# Fitting a minibinder to a Clp R domain

A phenylalanine on a helix of the target reaches into the binder, where leucines and isoleucines gather around its ring. It belongs to a Clp R domain-containing protein from Actinoplanes, at a site where hydrophobic side chains are bordered by arginines. The binder is a 79-residue minibinder with four helices.

Target sequence: MAVAAPEITELLGVFDITPAVLRAVLRERVIGDGPAPPVAAVIRGHESLALTAGLRAALVRCAAYHSGKRTSQQLLATILDDPGTGAVTLLRFCGADVEAVRRALRTGQLPGRTERLPEALGAVRDRLIGRQQYRGRGPRDFLISLFTRANVNYAADPVLWASLEADDVAKRHGRVTRTDDVLLAMVTTFEVAEAYPHLTGGAAELYDGIRRLLAGVDRDELVAAAATEPGDDEVPLRSLLRHGPGRPHDTAALLEALTAHPGTRAARVLRAVGGYPLLTARTPVPVGSGA

Starting binder: MTIKEKKKILKKMRKNGELDIEDIEDGLDFIKGLAKANGDKELYEIYKILKDSVKDNKAPDDNFFDIAERILDLQEKQA

Computed backbone of the complex, before any changes:
Amino acid sequence: MAVAAPEITELLGVFDITPAVLRAVLRERVIGDGPAPPVAAVIRGHESLALTAGLRAALVRCAAYHSGKRTSQQLLATILDDPGTGAVTLLRFCGADVEAVRRALRTGQLPGRTERLPEALGAVRDRLIGRQQYRGRGPRDFLISLFTRANVNYAADPVLWASLEADDVAKRHGRVTRTDDVLLAMVTTFEVAEAYPHLTGGAAELYDGIRRLLAGVDRDELVAAAATEPGDDEVPLRSLLRHGPGRPHDTAALLEALTAHPGTRAARVLRAVGGYPLLTARTPVPVGSGA
Amino acid sequence: MTIKEKKKILKKMRKNGELDIEDIEDGLDFIKGLAKANGDKELYEIYKILKDSVKDNKAPDDNFFDIAERILDLQEKQA
């Protein structure tokens, strides 16, 4: 089929709504009135949109109105004209400008992209939403990548996400991962998570530790302190981030694990910027919708 | 990454002896954590199957790699 208008994948991609994002949102059960997502067979070849039972039913109804020509653009336009459909709700929840999508479907012109993040965070975002894969820094990371398909939402586990990003940074610098790499990765992953709150959803409280720290400490000061911190970690990072039942569950526990020993680079960086009192703050930071 | 590409990586890791027990324990713990955080029952079952194939702090053997490849084969059929 020849398509003069943008493909649905490209159109939704303007808003960073990738197949990975849709699968994450539908798996987390944050929207819609249907059970588990409907069979992906309707769009499996495109991998751009997972369908709920309600959306599938709407597609069937809309086919009756456009029986002469059934392009994906025309079907989506029909579905979006009904503001009560799960598709409208889903797109709005994922941060799309539904009116811009409707306009693009009518005119064939892609909407303008408004970047949500500084350029430096684009790669972190692209790995979160499935545009890039973690390339593994060694055998462990390859093992993880073998079985964690595009249906994994890293933002749901900020501790693991920060560890993966820290390893990526350390690899790019030709060194082993250090505790301050994990500290700074918590900052960058948190900043991306704040721009994509639909992916943090039920996990938003897991970020309370890093959120509290950054309410009192300038991220640029953390970066600068890490860049000038002399010496290595006095305790191996792997011993601080033991797998199994003792693994930190949230960013508060992760910060504590990285800094419990005063000889870690993370502890020294945090001390240099005056961040230690913020780790023990008992007043929770309010969790809100930042979208 | 396609299943074919994943199988290539797995064969290379096996041939080169690149996985030690610490890599496996860390990787399985990450997989378990992601499965729990995402409510992903299929991924949790993958974790359990792979975990059961690793014995008593020993390096991975041919059985581990055979099981891992079978899991990839099943994922390919289900896709």

Every structure and binding outcome here is computed rather than measured.

That phenylalanine is the target's Phe147, and the binder's helices 3 and 4 cover it. Binder helix 1 lies against the target's Phe142 and Leu146, while helix 2 stretches from Arg238, past Ile144 and Leu160, to Asn153. All mutations are in the binder, and each variant is compared with the parent sequence, the best design so far.

## I31L and Q75M

Problem: Does the I31L/Q75M variant send predicted binding up, down or nowhere?

Solution: Up. In helix 2, Ile31 rests on the target's Ile144, whereas Leu31 reaches Phe147. In helix 4, Gln75 only grazes the target's Leu146 and Phe147, while Met75 settles against Phe147 and Arg149. The binder's Leu43 leaves the ring, and its Lys6 gains hydrogen bonds to the target backbone.

A better nonpolar enclosure for Phe147 is a plausible cause, though neither mutation can be credited alone. Both enter the parent sequence.

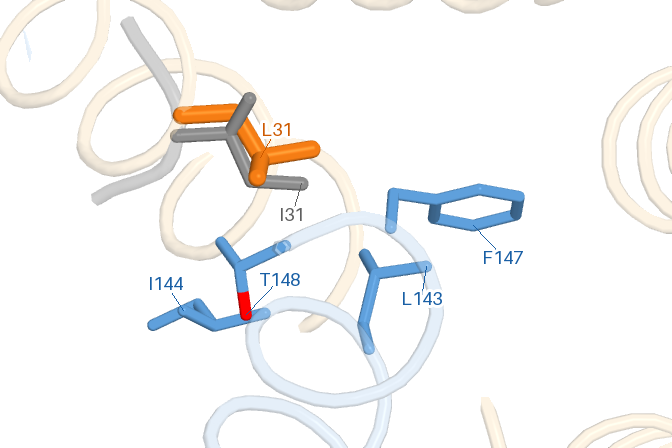
I31L beside the target's Leu143, Ile144 and Phe147, with the old side chain gray, the new one orange and target residues blue. Only one of the repeated predictions is pictured each time, with dashes for its possible hydrogen bonds; the text counts only contacts that most of the models share.

## E22A and D23Q

Problem: What does E22A with D23Q do to modelled binding?

Solution: It impairs it severely. In the parent sequence, both helix 2 acids form salt bridges with the target's Arg238, and Asp23 also touches Pro139. The variant cannot be placed on the target with confidence. Removing both negative charges beside an arginine may be the reason, but their separate effects are unknown. The pair is dropped.

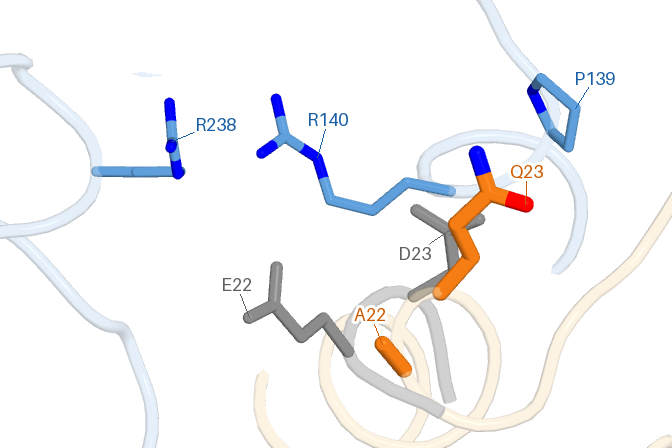
E22A and D23Q near the target's Pro139, Arg140 and Arg238.

## N38W

Problem: Does N38W raise, lower or preserve predicted binding?

Solution: It lowers it sharply. Asn38, at the end of helix 2, lies against the target's Asn153 and hydrogen-bonds to its backbone. With tryptophan, no reliable arrangement of the complex emerges. A small amide probably suits this loop in a way that a bulky ring cannot, and Asn38 stays.

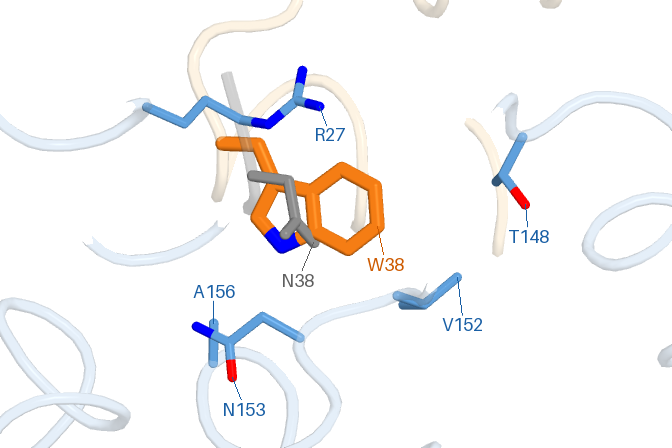
N38W with the target's Arg27, Val152, Asn153 and Ala156.

## E42D

Problem: What's the computed binding verdict on E42D?

Solution: Strongly unfavorable. Glu42, in helix 3, makes a salt bridge with the target's Arg149. Aspartate keeps the charge but is one carbon shorter, and the variant's position on the target becomes uncertain. Reach may matter as well as charge here. The parent sequence keeps glutamate.

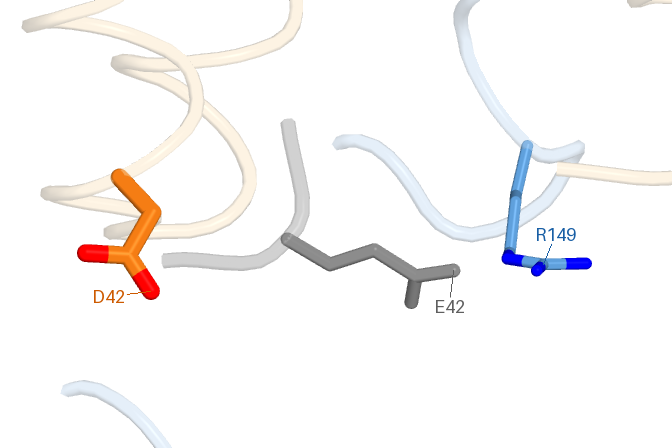
E42D and the target's Arg149, with the variant laid onto the earlier design's pose.

## M13L

Problem: Is the M13L variant expected to gain or lose affinity?

Solution: It is expected to lose a great deal. Met13, in helix 1, leans on the target's Phe142, and the leucine version yields no trustworthy model of the complex. Both residues are hydrophobic, so shape is the likely issue: a flexible, unbranched chain can adapt to a ring where a branched one may not. Met13 remains.

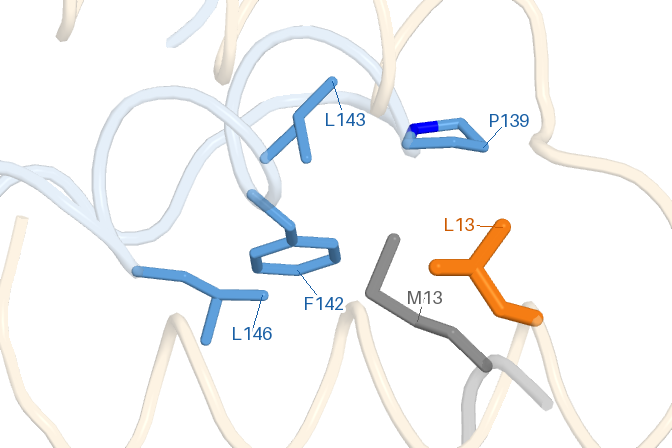
M13L, laid onto the earlier design's pose, among the target's Pro139, Phe142, Leu143 and Leu146.

## N38Y

Problem: Up, down or flat: where does N38Y take predicted binding?

Solution: Far down. Tyrosine replaces the helix 2 asparagine that bonds to the target's Asn153 backbone and, as with tryptophan, leaves the docking unresolved. Its hydroxyl can form hydrogen bonds, but presumably sits too far out to stand in for the amide. The mutation is discarded.

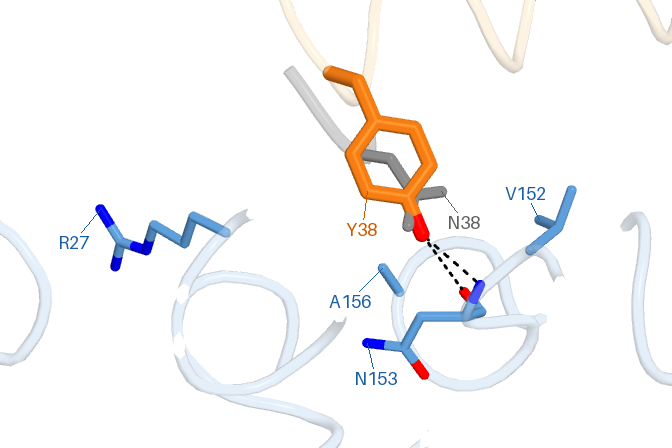
N38Y near the target's Arg27, Val152, Asn153 and Ala156.

## Q78R

Problem: How does Q78R affect binding in the model?

Solution: It enhances it. Residue 78, at the end of helix 4, only brushes the target's Arg149, whether as glutamine or arginine, so local contacts do not explain the gain.

Farther away, the binder's Met1, Ile9 and Leu19 pick up the target's Ser145, Arg137 and Phe142, respectively, while its Lys6 loses a hydrogen bond to the Ser145 backbone. Q78R is carried forward.

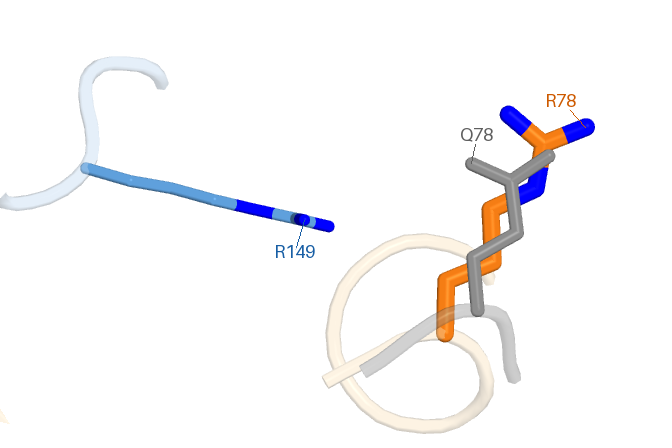
Q78R and the target's Arg149.

## F30M

Problem: Is F30M predicted to raise, lower or preserve binding?

Solution: To raise it. Phe30, midway along helix 2, contacts the target's Arg140, Ile144, Leu160, Leu164 and His243. Met30 keeps all but His243 in this model. The gain therefore seems to come from fit, with a pliable chain following the hydrophobic patch more comfortably than a rigid ring. F30M joins the parent sequence.

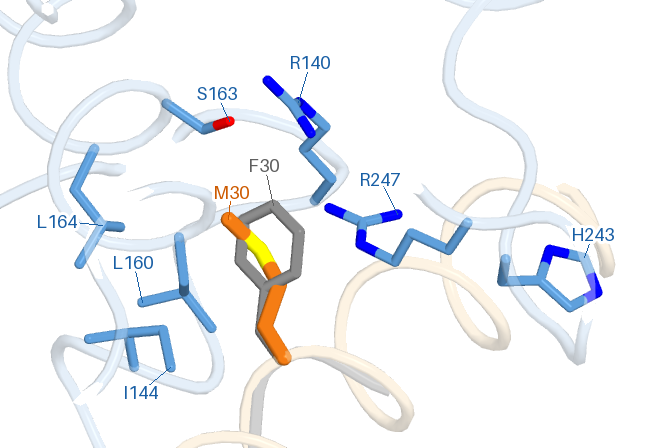
F30M amid the target's Arg140, Ile144, Leu160, Leu164 and His243.

## K32M

Problem: What verdict does the prediction return on K32M?

Solution: Unfavorable, with weaker modelled binding. Neither lysine nor methionine at this helix 2 position holds a steady contact with the target. Elsewhere, the binder's Asp23 and Asp26 gain interactions with the target's Arg140, but Ile9, Leu19 and Asp20 lose theirs with the target's Arg137, Phe142 and Arg238. Any effect appears indirect, and the contacts reveal no clear cause. Lys32 is retained.

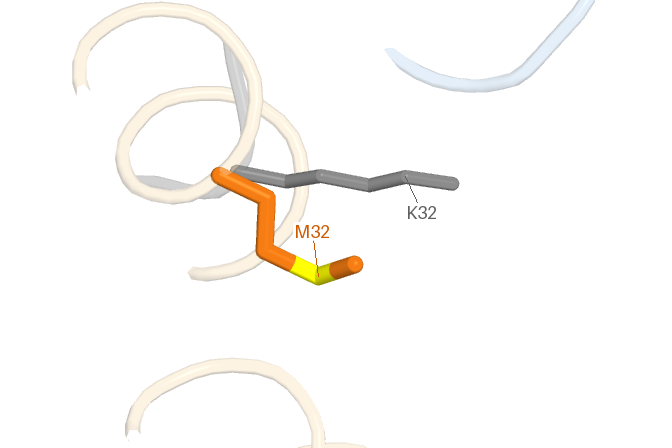
K32M, with no target residue close enough to be drawn.

## I24V and N38E

Problem: Does the I24V/N38E variant gain or lose predicted affinity?

Solution: It loses heavily. Both positions are in helix 2. Ile24 presses on the target's Phe142, while the shorter Val24 merely skims Leu143. Glu38 keeps the hydrogen bond to the target's Asn153 backbone and adds a salt bridge with Arg27, but no longer nestles against Val152 and Asn153. The binder's Asp26, Met30 and Ala37 also shed contacts.

The new salt bridge apparently cannot offset the poorer packing, although either mutation could be responsible. Neither is kept.

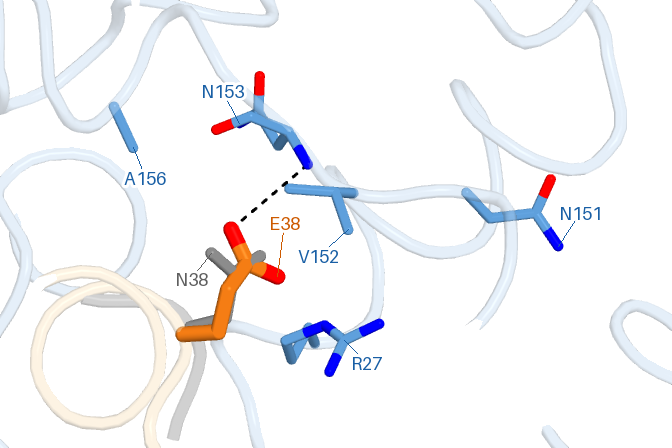
N38E with the target's Arg27, Val152 and Asn153.

## E42Y

Problem: Does computed binding go up, go down or stay flat with E42Y?

Solution: It goes steeply down. Tyr42, in helix 3, still lies against the target's Arg149, but cannot form glutamate's salt bridge. Taken with E42D, this suggests that the position needs both negative charge and enough length to deliver it. Glu42 stays.

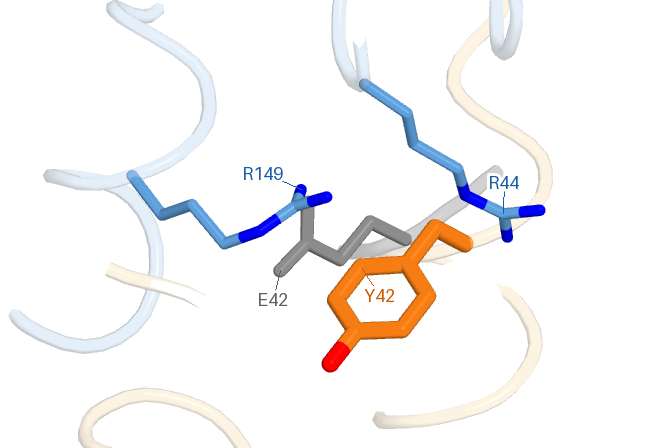
E42Y near the target's Arg44 and Arg149.

## E25Y and L34A

Problem: What do E25Y and L34A together do to predicted binding?

Solution: They impair it. Along helix 2, residue 25 touches the target's His243 as either glutamate or tyrosine. Leu34 fits against the target's Val152, Tyr154 and Leu160, whereas Ala34 hardly reaches that surface. The binder's Glu22 gains a hydrogen bond to His243 as Asp26 loses one.

An underfilled hydrophobic patch is the likelier explanation, but L34A is not tested alone. The parent sequence is unchanged.

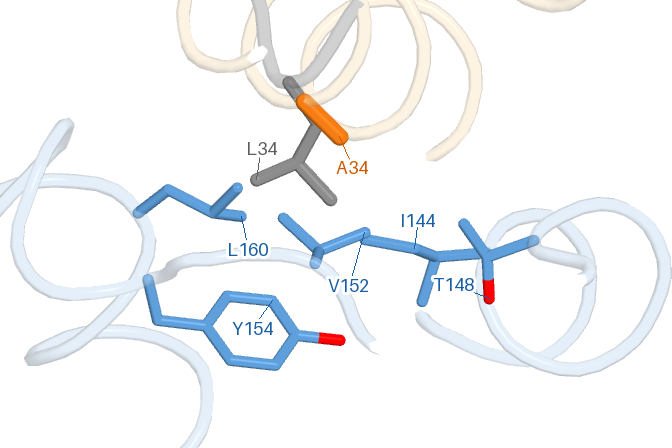
L34A facing the target's Ile144, Val152, Tyr154 and Leu160.

## E22I and G33S

Problem: Do E22I and G33S raise, lower or preserve modelled binding?

Solution: They raise it. In helix 2, Glu22 gives up salt bridges with the target's Arg238 and Arg242, and Ile22 rests against Arg238 instead. Gly33 scarcely meets the target's Asp157, while Ser33 hydrogen-bonds to both Asp157 and Arg247. The binder's Asp26 trades a hydrogen bond to His243 for a salt bridge with the target's Arg140.

Serine's hydroxyl suits these charged neighbors, and isoleucine can use the nonpolar stem of an arginine, so either may help. Position 22 evidently need not be acidic, at least with Asp23 and Ser33 present. Both mutations are adopted.

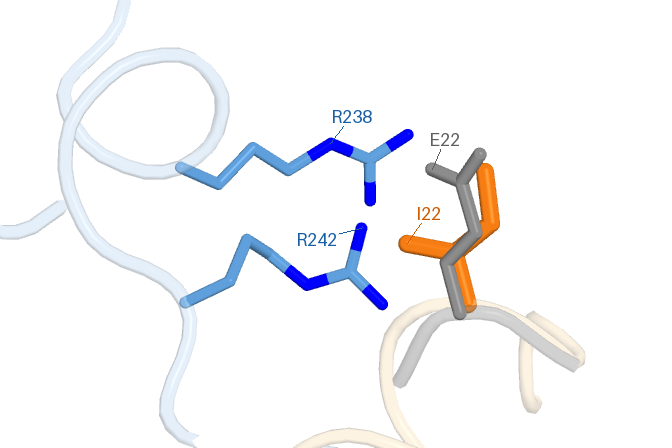
E22I beside the target's Arg238 and Arg242.

## M30A and A68N

Problem: What's the predicted binding verdict on M30A with A68N?

Solution: Very unfavorable. In helix 2, Ala30 still touches the target's Ile144 and Leu160, but loses the Arg140, Leu164 and His243 contacts that Met30 makes in the current parent sequence. In helix 4, Ala68 is barely within reach of the target's Phe147, and Asn68 brings a polar amide against it. Contacts also shift elsewhere, with the binder's Asp20 and Ile24 losing their partners.

A cavity at position 30 or an amide against a hydrophobic ring could each be costly. Both mutations are left out.

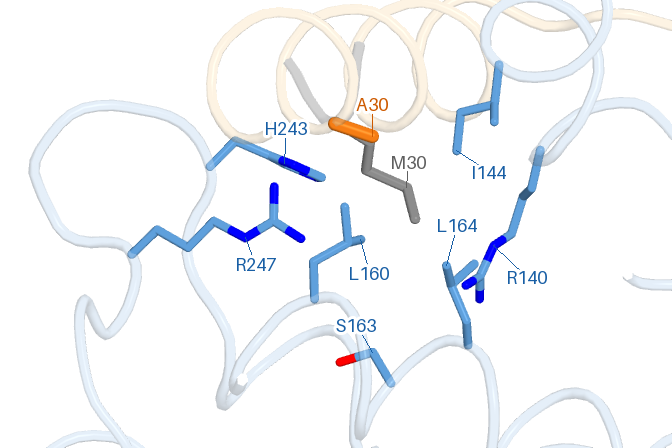
M30A with the target's Arg140, Ile144, Leu160, Leu164 and His243.

## The resulting design

The best design is the parent sequence after E22I and G33S, which also carries F30M, I31L, Q75M and Q78R. Its predicted binding is far better than that of the start, and its interface is modelled with confidence.

Final binder: MTIKEKKKILKKMRKNGELDIIDIEDGLDMLKSLAKANGDKELYEIYKILKDSVKDNKAPDDNFFDIAERILDLMEKRA

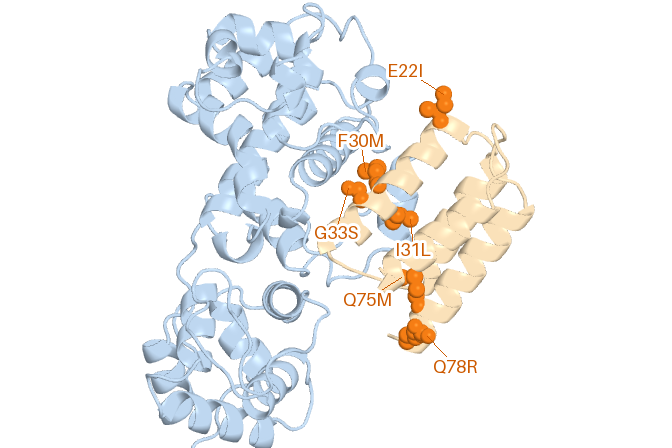
The whole final complex, with the target pale blue, the binder pale orange and side chains that differ from the start as orange spheres.

## What this target wants

The predictions favor a nonpolar enclosure around the target's Phe147, supplied by the binder's Leu31, Ile46, Leu50, Ile71, Leu72 and Met75. They prefer flexible methionine at binder position 13, against Phe142, and at position 30, against Ile144, Leu160 and Leu164. Full-sized hydrophobic side chains at 24 and 34 also look useful, though that evidence comes from paired mutations.

Around the rim, the favored binder has Asn38 at the target's Asn153 backbone, Ser33 between Asp157 and Arg247, and Asp20, Asp23 and Asp26 facing Arg238 and Arg140, with room for isoleucine at 22. Glutamate beats both alternatives at 42, even though its salt bridge is not among the final model's contacts. Lys32 and Arg78 are preferred for reasons that remain unclear.

The models argue against aromatic rings at 38 and 42, neutralizing 22 and 23 together, and trimming the hydrophobic side chains of helix 2. Even conservative swaps such as M13L and E42D carry a large predicted cost.